Q: The target is the RNase H-like domain-containing protein, of reverse transcriptase/retrotransposon origin, from Austropuccinia psidii MF-1: MTVDRVKAFDSLTEALTTAPLLLMPDFKLPFKLYIEASGDGLGAALHQAQIINDKSVEGPICFISRQIKPTEAIYGASQMACLCLVWALEKLNYFLEGCVFEVITDCTAVK

The starting binder is a nanobody: QWQLVESGGGLVQAGGSLRLSCTASGFDFSISYMGWYRQTAGNEREWVAFIFKGGSPYYADSVKGRFTISRDNAKNTVYLQMNSLKPEDTAVYYCAATPTGISPDDLNYYYWGQGTPVTVSS

Predicted starting complex, target first:
Amino acid sequence: MTVDRVKAFDSLTEALTTAPLLLMPDFKLPFKLYIEASGDGLGAALHQAQIINDKSVEGPICFISRQIKPTEAIYGASQMACLCLVWALEKLNYFLEGCVFEVITDCTAVK
Amino acid sequence: QWQLVESGGGLVQAGGSLRLSCTASGFDFSISYMGWYRQTAGNEREWVAFIFKGGSPYYADSVKGRFTISRDNAKNTVYLQMNSLKPEDTAVYYCAATPTGISPDDLNYYYWGQGTPVTVSS
Repeated sequence: MTVDRVKAFDSLTEALTTAPLLLMPDFKLPFKLYIEASGDGLGAALHQAQIINDKSVEGPICFISRQIKPTEAIYGASQMACLCLVWALEKLNYFLEGCVFEVITDCTAVK
Repeated sequence: QWQLVESGGGLVQAGGSLRLSCTASGFDFSISYMGWYRQTAGNEREWVAFIFKGGSPYYADSVKGRFTISRDNAKNTVYLQMNSLKPEDTAVYYCAATPTGISPDDLNYYYWGQGTPVTVSS
């Protein structure tokens, strides 16, 4: 057994014992996109409410982040929030293209 | 060696308050997205709140206005302040982390604590 196969086995075992709880996307249902723009970076969390056992349950689909570029460090709060939204929409286009979604943020300039 | 340790659960009367804590070790807390989930017997875990590494909090509709999530990166701790508690809030509460959220191409895992039970009596 090579070192690579031992690492693969250990990674599979860890994944089974730490069980990710990310939902599988249902493209027939609306998404919820939560965003944060801060001086340290941009963040987005994609959620969806799904009907599981006749109950609506909201949970995460994925999380993305990136660092602020030097040229972006001088942006004001409203510009940073808009930058964050555009970035998140571009990165999550696979999930959001042609789907209904709601953007959730504490920045009123984006709403 | 991930570890998330929840504390602060217990028995409380309806209308009362509790503050849950979750202390993290074995990963970089300051770059992690942190969240709280809860589970009643026979049901799926329900998202309650999460907080971005920069401190922006978000809540499930069922707890908005009553619960407050916060974080202290110096103490590697996330908190859930639960006010105006209802019997429907009775559950085991779990802390969750996504410790590798700084690259858009990384796969992220949620890791869980062992849970802290909360019982709200009427």

Where do they meet?

A: Numbering each chain sequentially, the binder's CDR2 covers the target strand bearing Tyr34, Ile35 and Glu36. CDR1 and CDR3 meet target Phe63, while the framework reaches target Leu21, His47 and Pro60. The structures, and every verdict on whether a mutation helps or harms binding, are computed rather than measured. Each mutant is built from and compared with the incumbent, the best design so far.

Q: What do F52N and G55K do in CDR2?

A: They are predicted to be strongly deleterious. Binder Phe52 lies against target Tyr34, Ile35, Glu36, Gly43 and Ala44, and the Gly55 backbone hydrogen-bonds to target Glu36. The mutant cannot be placed reliably, and either mutation could be responsible.

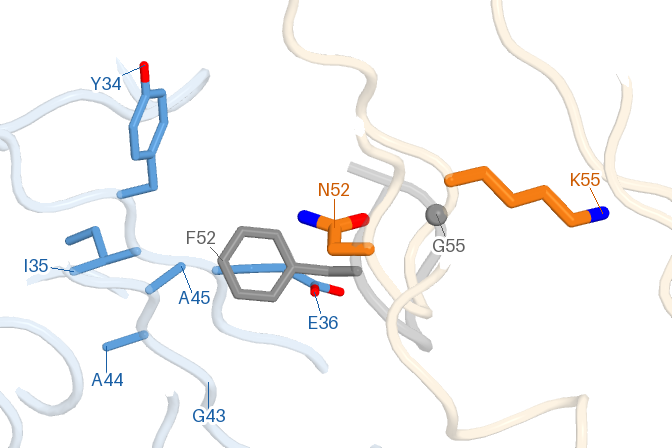
F52N and G55K near target Tyr34 and Glu36, with old side chains gray, new ones orange and target residues blue. Dashes in these pictures mark polar contacts in a single prediction; the description keeps to bonds found in a majority of the models.

Q: And Y33R with F52H?

A: This pair is also predicted to be strongly deleterious. In CDR1, Tyr33 touches target Phe63 and hydrogen-bonds to the target Ile64 backbone. No dependable complex emerges, perhaps because more polar side chains suit these surfaces poorly.

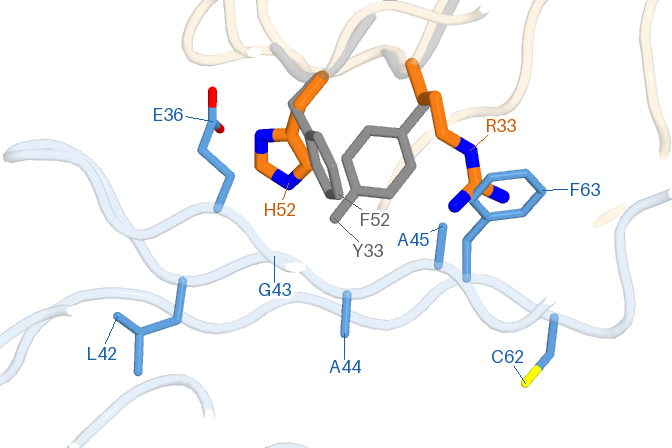
Y33R and F52H overlaid on the earlier pose, near target Glu36 and Phe63.

Q: What about S103G in CDR3?

A: It is predicted to be beneficial and becomes the incumbent. Ser103 only grazes target Ser65, and glycine makes no lasting contact, but the pose shifts. Binder Tyr33 gains a hydrogen bond to the target Ala44 backbone and Thr98 meets target Phe63, while Tyr58 loses its bond to the target Ile35 backbone. Glycine's flexibility may let the loop resettle.

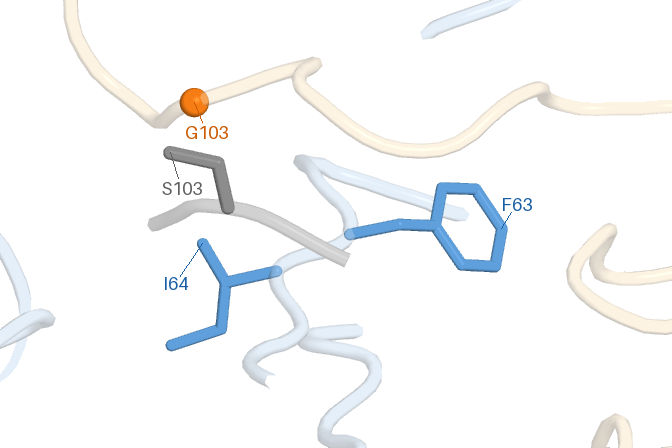
S103G near target Phe63 and Ile64, with the old binder overlaid on the new pose.

Q: How does F52L fare alone?

A: The prediction is strongly deleterious. Leucine remains hydrophobic, yet no reliable pose survives. The flat ring probably fits over target Gly43 and the neighbouring strand in a way a branched side chain cannot.

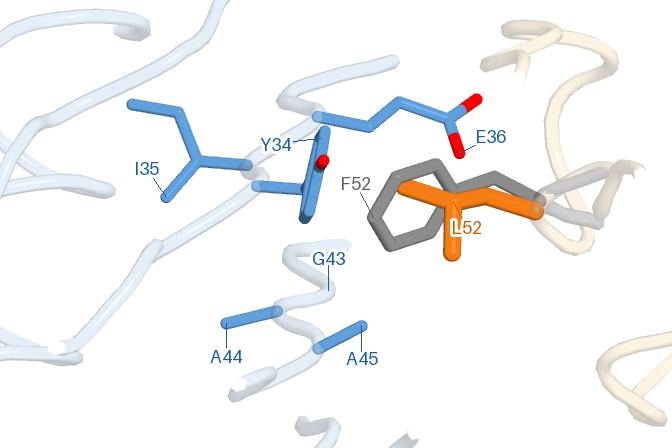
F52L beside target Tyr34, Glu36 and Gly43.

Q: G54R with Y58T?

A: Together they are predicted to be strongly deleterious. The Gly54 backbone bonds to target Glu36, while Tyr58, also in CDR2, rests against target Tyr34 and Ile104 and bonds to the target Asp106 backbone. The mutant's placement is uncertain, and the two effects cannot be separated.

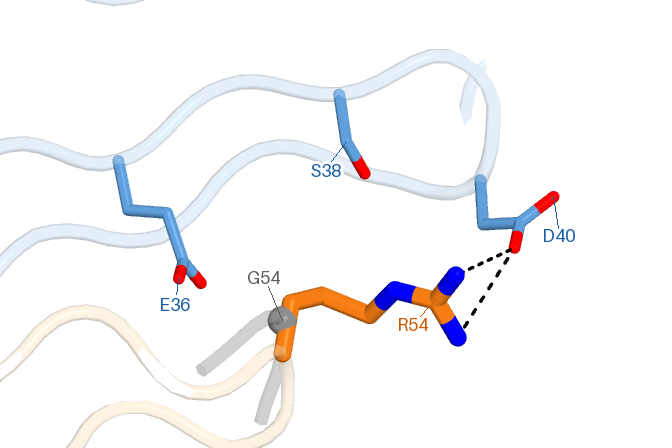
G54R near target Glu36, Ser38 and Asp40.

Q: What happens with Y109P?

A: It is predicted to be neutral, so the incumbent stays. In this pose, neither residue at this CDR3 position holds a target contact.

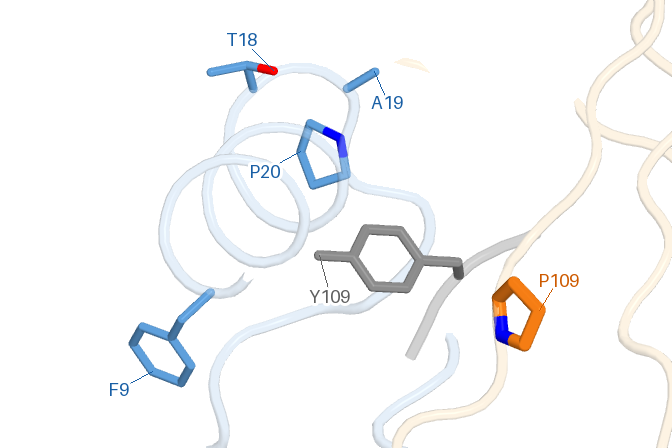
Y109P near target Thr18, Ala19 and Pro20.

Q: Y33G plus F50P?

A: These are predicted to be strongly deleterious, leaving no trustworthy pose. Tyr33 contacts target Ala44 and Phe63 through Ser65, and Phe50 in CDR2 covers target Tyr34, Ala45 and His47. Both rings disappear, and the replacements may also disturb the nanobody's backbone.

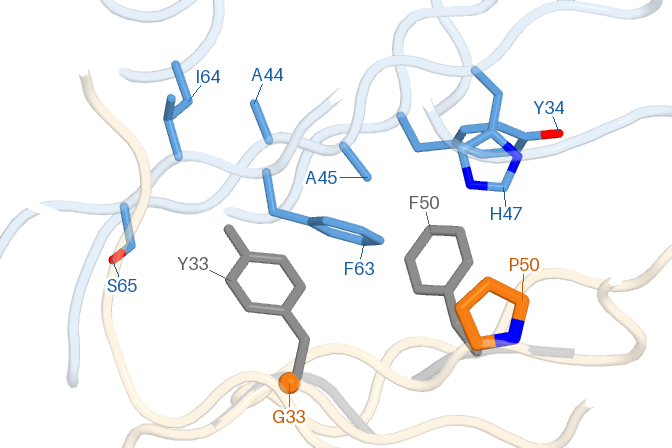
Y33G and F50P overlaid on the earlier pose, near target Tyr34, His47 and Phe63.

Q: And N108F in CDR3?

A: That is predicted to be deleterious. Asn108 sits against target Cys62, whereas phenylalanine finds no stable partner, possibly because it is too bulky there.

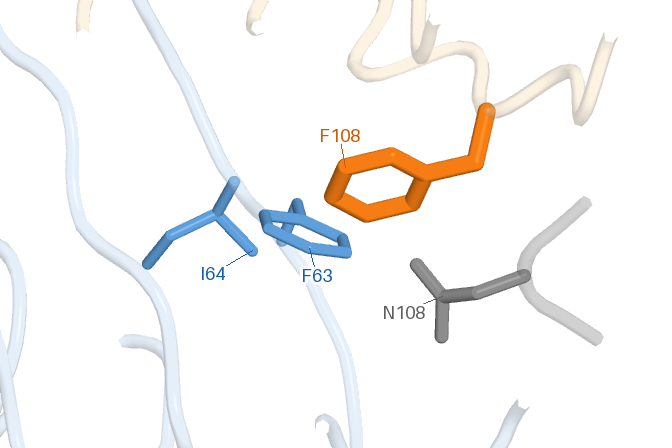
N108F near target Phe63 and Ile64, with the old binder overlaid on the new pose.

Q: What about F52Y with Y58G?

A: A strongly deleterious effect is predicted, with no reliable placement. Position 52 keeps a ring, but position 58 loses the one meeting target Tyr34 and Ile104. Whether Tyr52 alone is tolerated remains open.

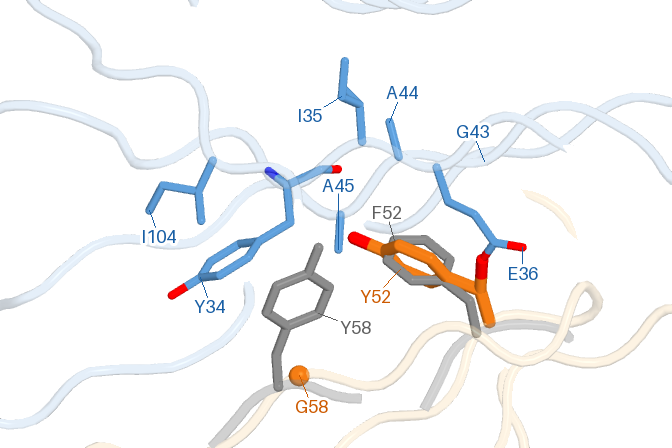
F52Y and Y58G near target Tyr34, Glu36 and Ile104.

Q: Y58L by itself?

A: It too is predicted to be strongly deleterious, and the complex is poorly defined. Leucine offers neither an aromatic face for target Tyr34 nor a hydroxyl for the target Asp106 backbone, so hydrophobicity alone seems insufficient.

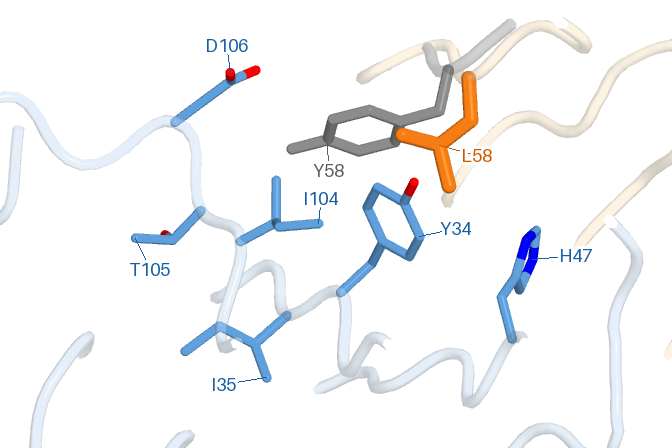
Y58L near target Tyr34, Ile104 and Asp106.

Q: F52K together with G54Q?

A: The pair is predicted to be strongly deleterious, without a credible pose. Lysine puts a charge where Phe52 covers the target strands, a plausible cost, though the change beside target Glu36 at position 54 may contribute.

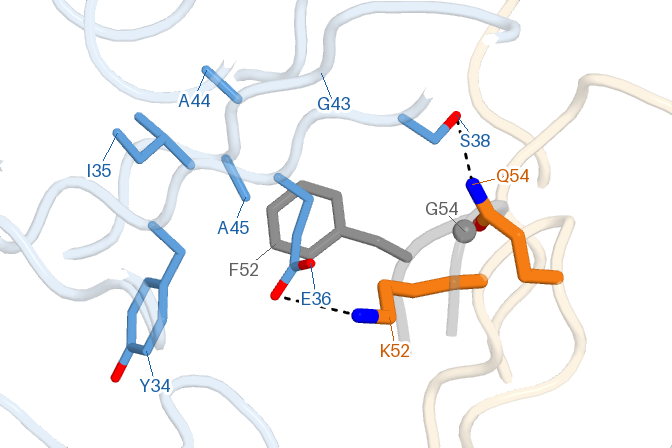
F52K and G54Q near target Tyr34, Glu36 and Ser38.

Q: And F52S with P104L?

A: Again the prediction is strongly deleterious, with the binder's position unresolved. Pro104 in CDR3 has no persistent contact in the incumbent, so losing the Phe52 ring is the likelier cause.

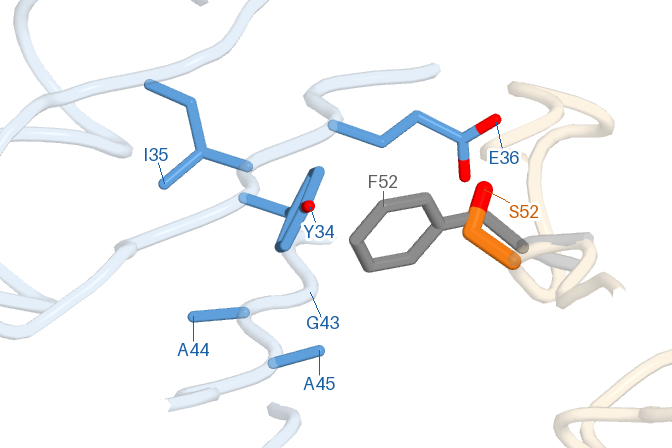
F52S overlaid on the earlier pose, near target Tyr34 and Gly43.

Q: How do G54L and Y110N fare?

A: They are predicted to be neutral and are not kept. Leu54 retains the backbone bond to target Glu36 and adds packing against target Glu36, Asp40 and Gly41. In CDR3, position 110 trades target Leu22 and Phe63 for Leu21. Elsewhere, binder Lys53 and Tyr58 gain hydrogen bonds, so gains and losses may cancel.

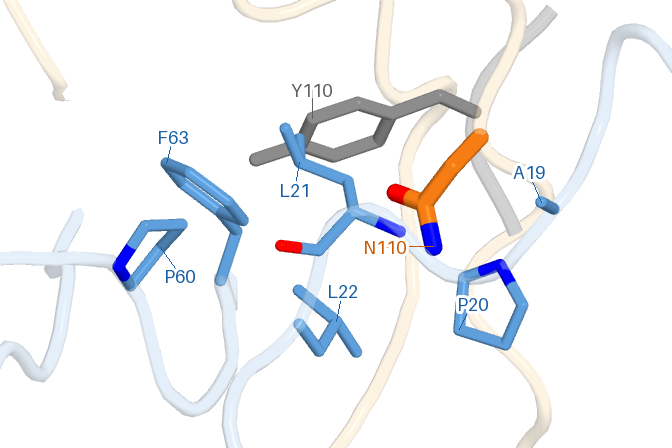
Y110N near target Leu21, Leu22 and Phe63.

Q: K53P with T100S?

A: This mutant is predicted to be beneficial and takes over as incumbent. Lys53 brushes target Glu36, Asp40, Gly41 and Arg66; proline brushes only Glu36. Position 100 skims target Ser65 either way. These contacts do not explain the gain, though proline might stiffen CDR2.

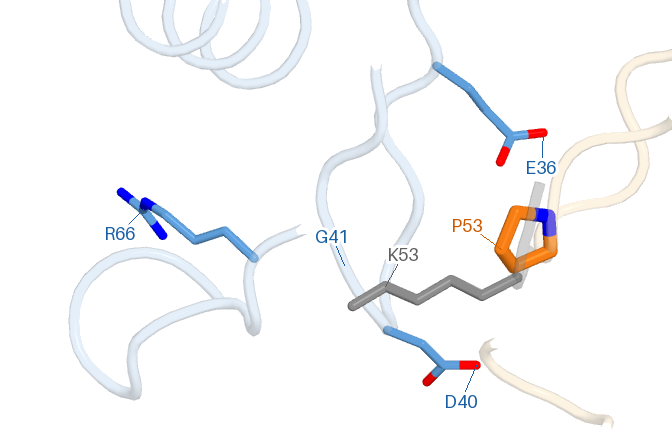
K53P near target Glu36, Asp40, Gly41 and Arg66.

Q: What about L107G with Y109P?

A: They are predicted to be deleterious. These CDR3 positions lose their contacts with target Ser11 and Glu14, respectively. Framework Arg45 also leaves target Leu21, and a new backbone bond between binder Ile102 and target Phe63 apparently fails to compensate.

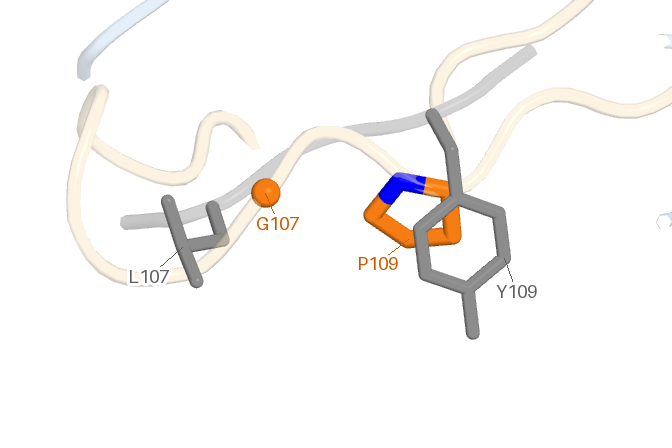
L107G and Y109P, with the old binder overlaid on the new pose.

Q: And Y109P alone on this incumbent?

A: The predicted effect is neutral, and it is not adopted. The contact with target Glu14 goes, as does the bond from binder Tyr58 to target Asp106. This implicates L107G in the preceding loss, at least alongside Pro109, and suggests Tyr58's ring matters more than that bond.

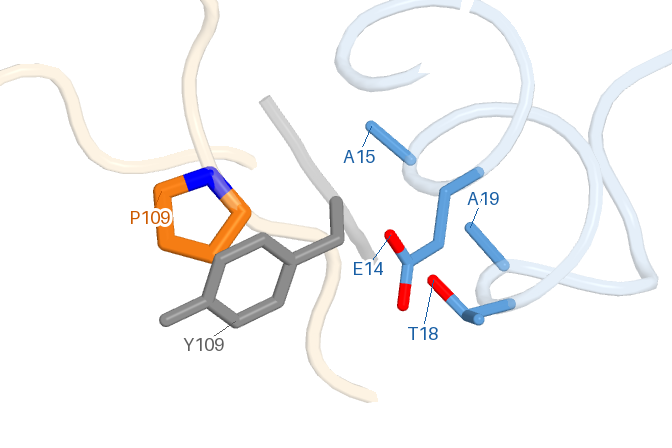
Y109P near target Glu14, Ala15 and Thr18.

Q: P99L with Y109P?

A: The combination is predicted to be beneficial, and both are carried forward. Neither new CDR3 residue holds a target contact. Binder Ser100 settles against target Ser65, while Arg45 loses target Leu21 and Tyr110 loses target Phe63. Since Y109P alone is neutral, P99L seems to make the difference, perhaps by reshaping the loop.

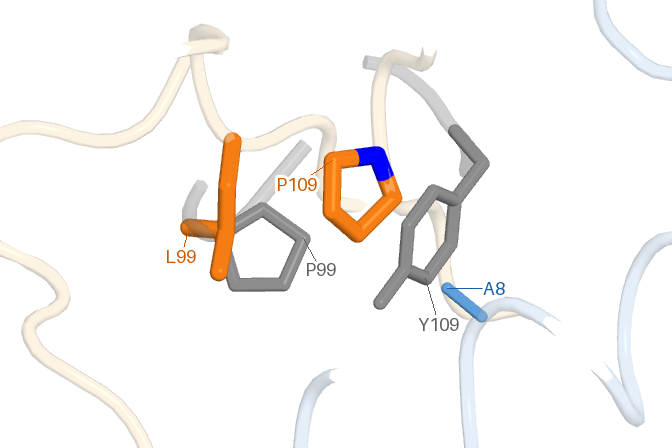
P99L and Y109P with target Ala8, the old binder overlaid on the new pose.

Q: Which design comes out best overall?

A: The one carrying K53P, P99L, T100S, S103G and Y109P. It is predicted to be far better than the start, with a confidently modelled interface: QWQLVESGGGLVQAGGSLRLSCTASGFDFSISYMGWYRQTAGNEREWVAFIFPGGSPYYADSVKGRFTISRDNAKNTVYLQMNSLKPEDTAVYYCAATLSGIGPDDLNPYYWGQGTPVTVSS

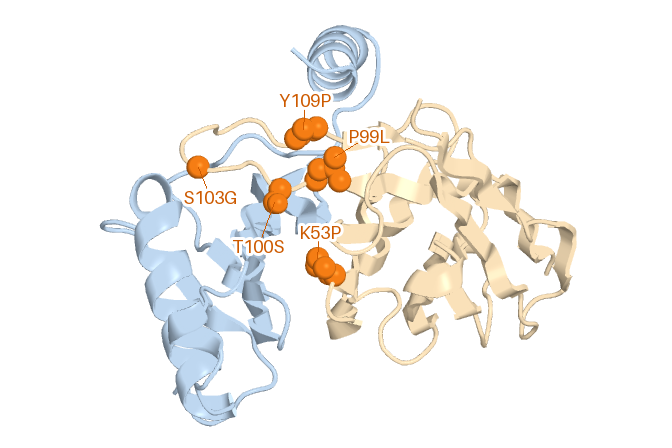
The final complex, with the target pale blue, the binder pale orange and mutated side chains as orange spheres.

Q: What does this target want from a binder?

A: The predictions favor aromatic rings over the strands around target Tyr34, most clearly binder Phe52 and Tyr58, where even leucine falls short. Binder Tyr33 and Phe50 also look worth keeping, although they change only in paired mutations. Target Glu36 takes hydrogen bonds from the binder backbone at positions 54 to 56 and from the Ser56 hydroxyl. Framework aromatics Tyr37, Trp47 and Trp112 cover target Leu21, His47 and Pro60.

In CDR3, the favored design sets small polar residues, Thr98, Ser100 and Asn108, along target Phe63 to Ser65. Predicted gains come from positions with little direct contact, through mutants that add glycine or add or remove proline, which suggests tuning loop shape around an intact aromatic core. The predictions argue against removing those core rings, placing a bulky ring at 108 and, less certainly, trimming Leu107 to glycine.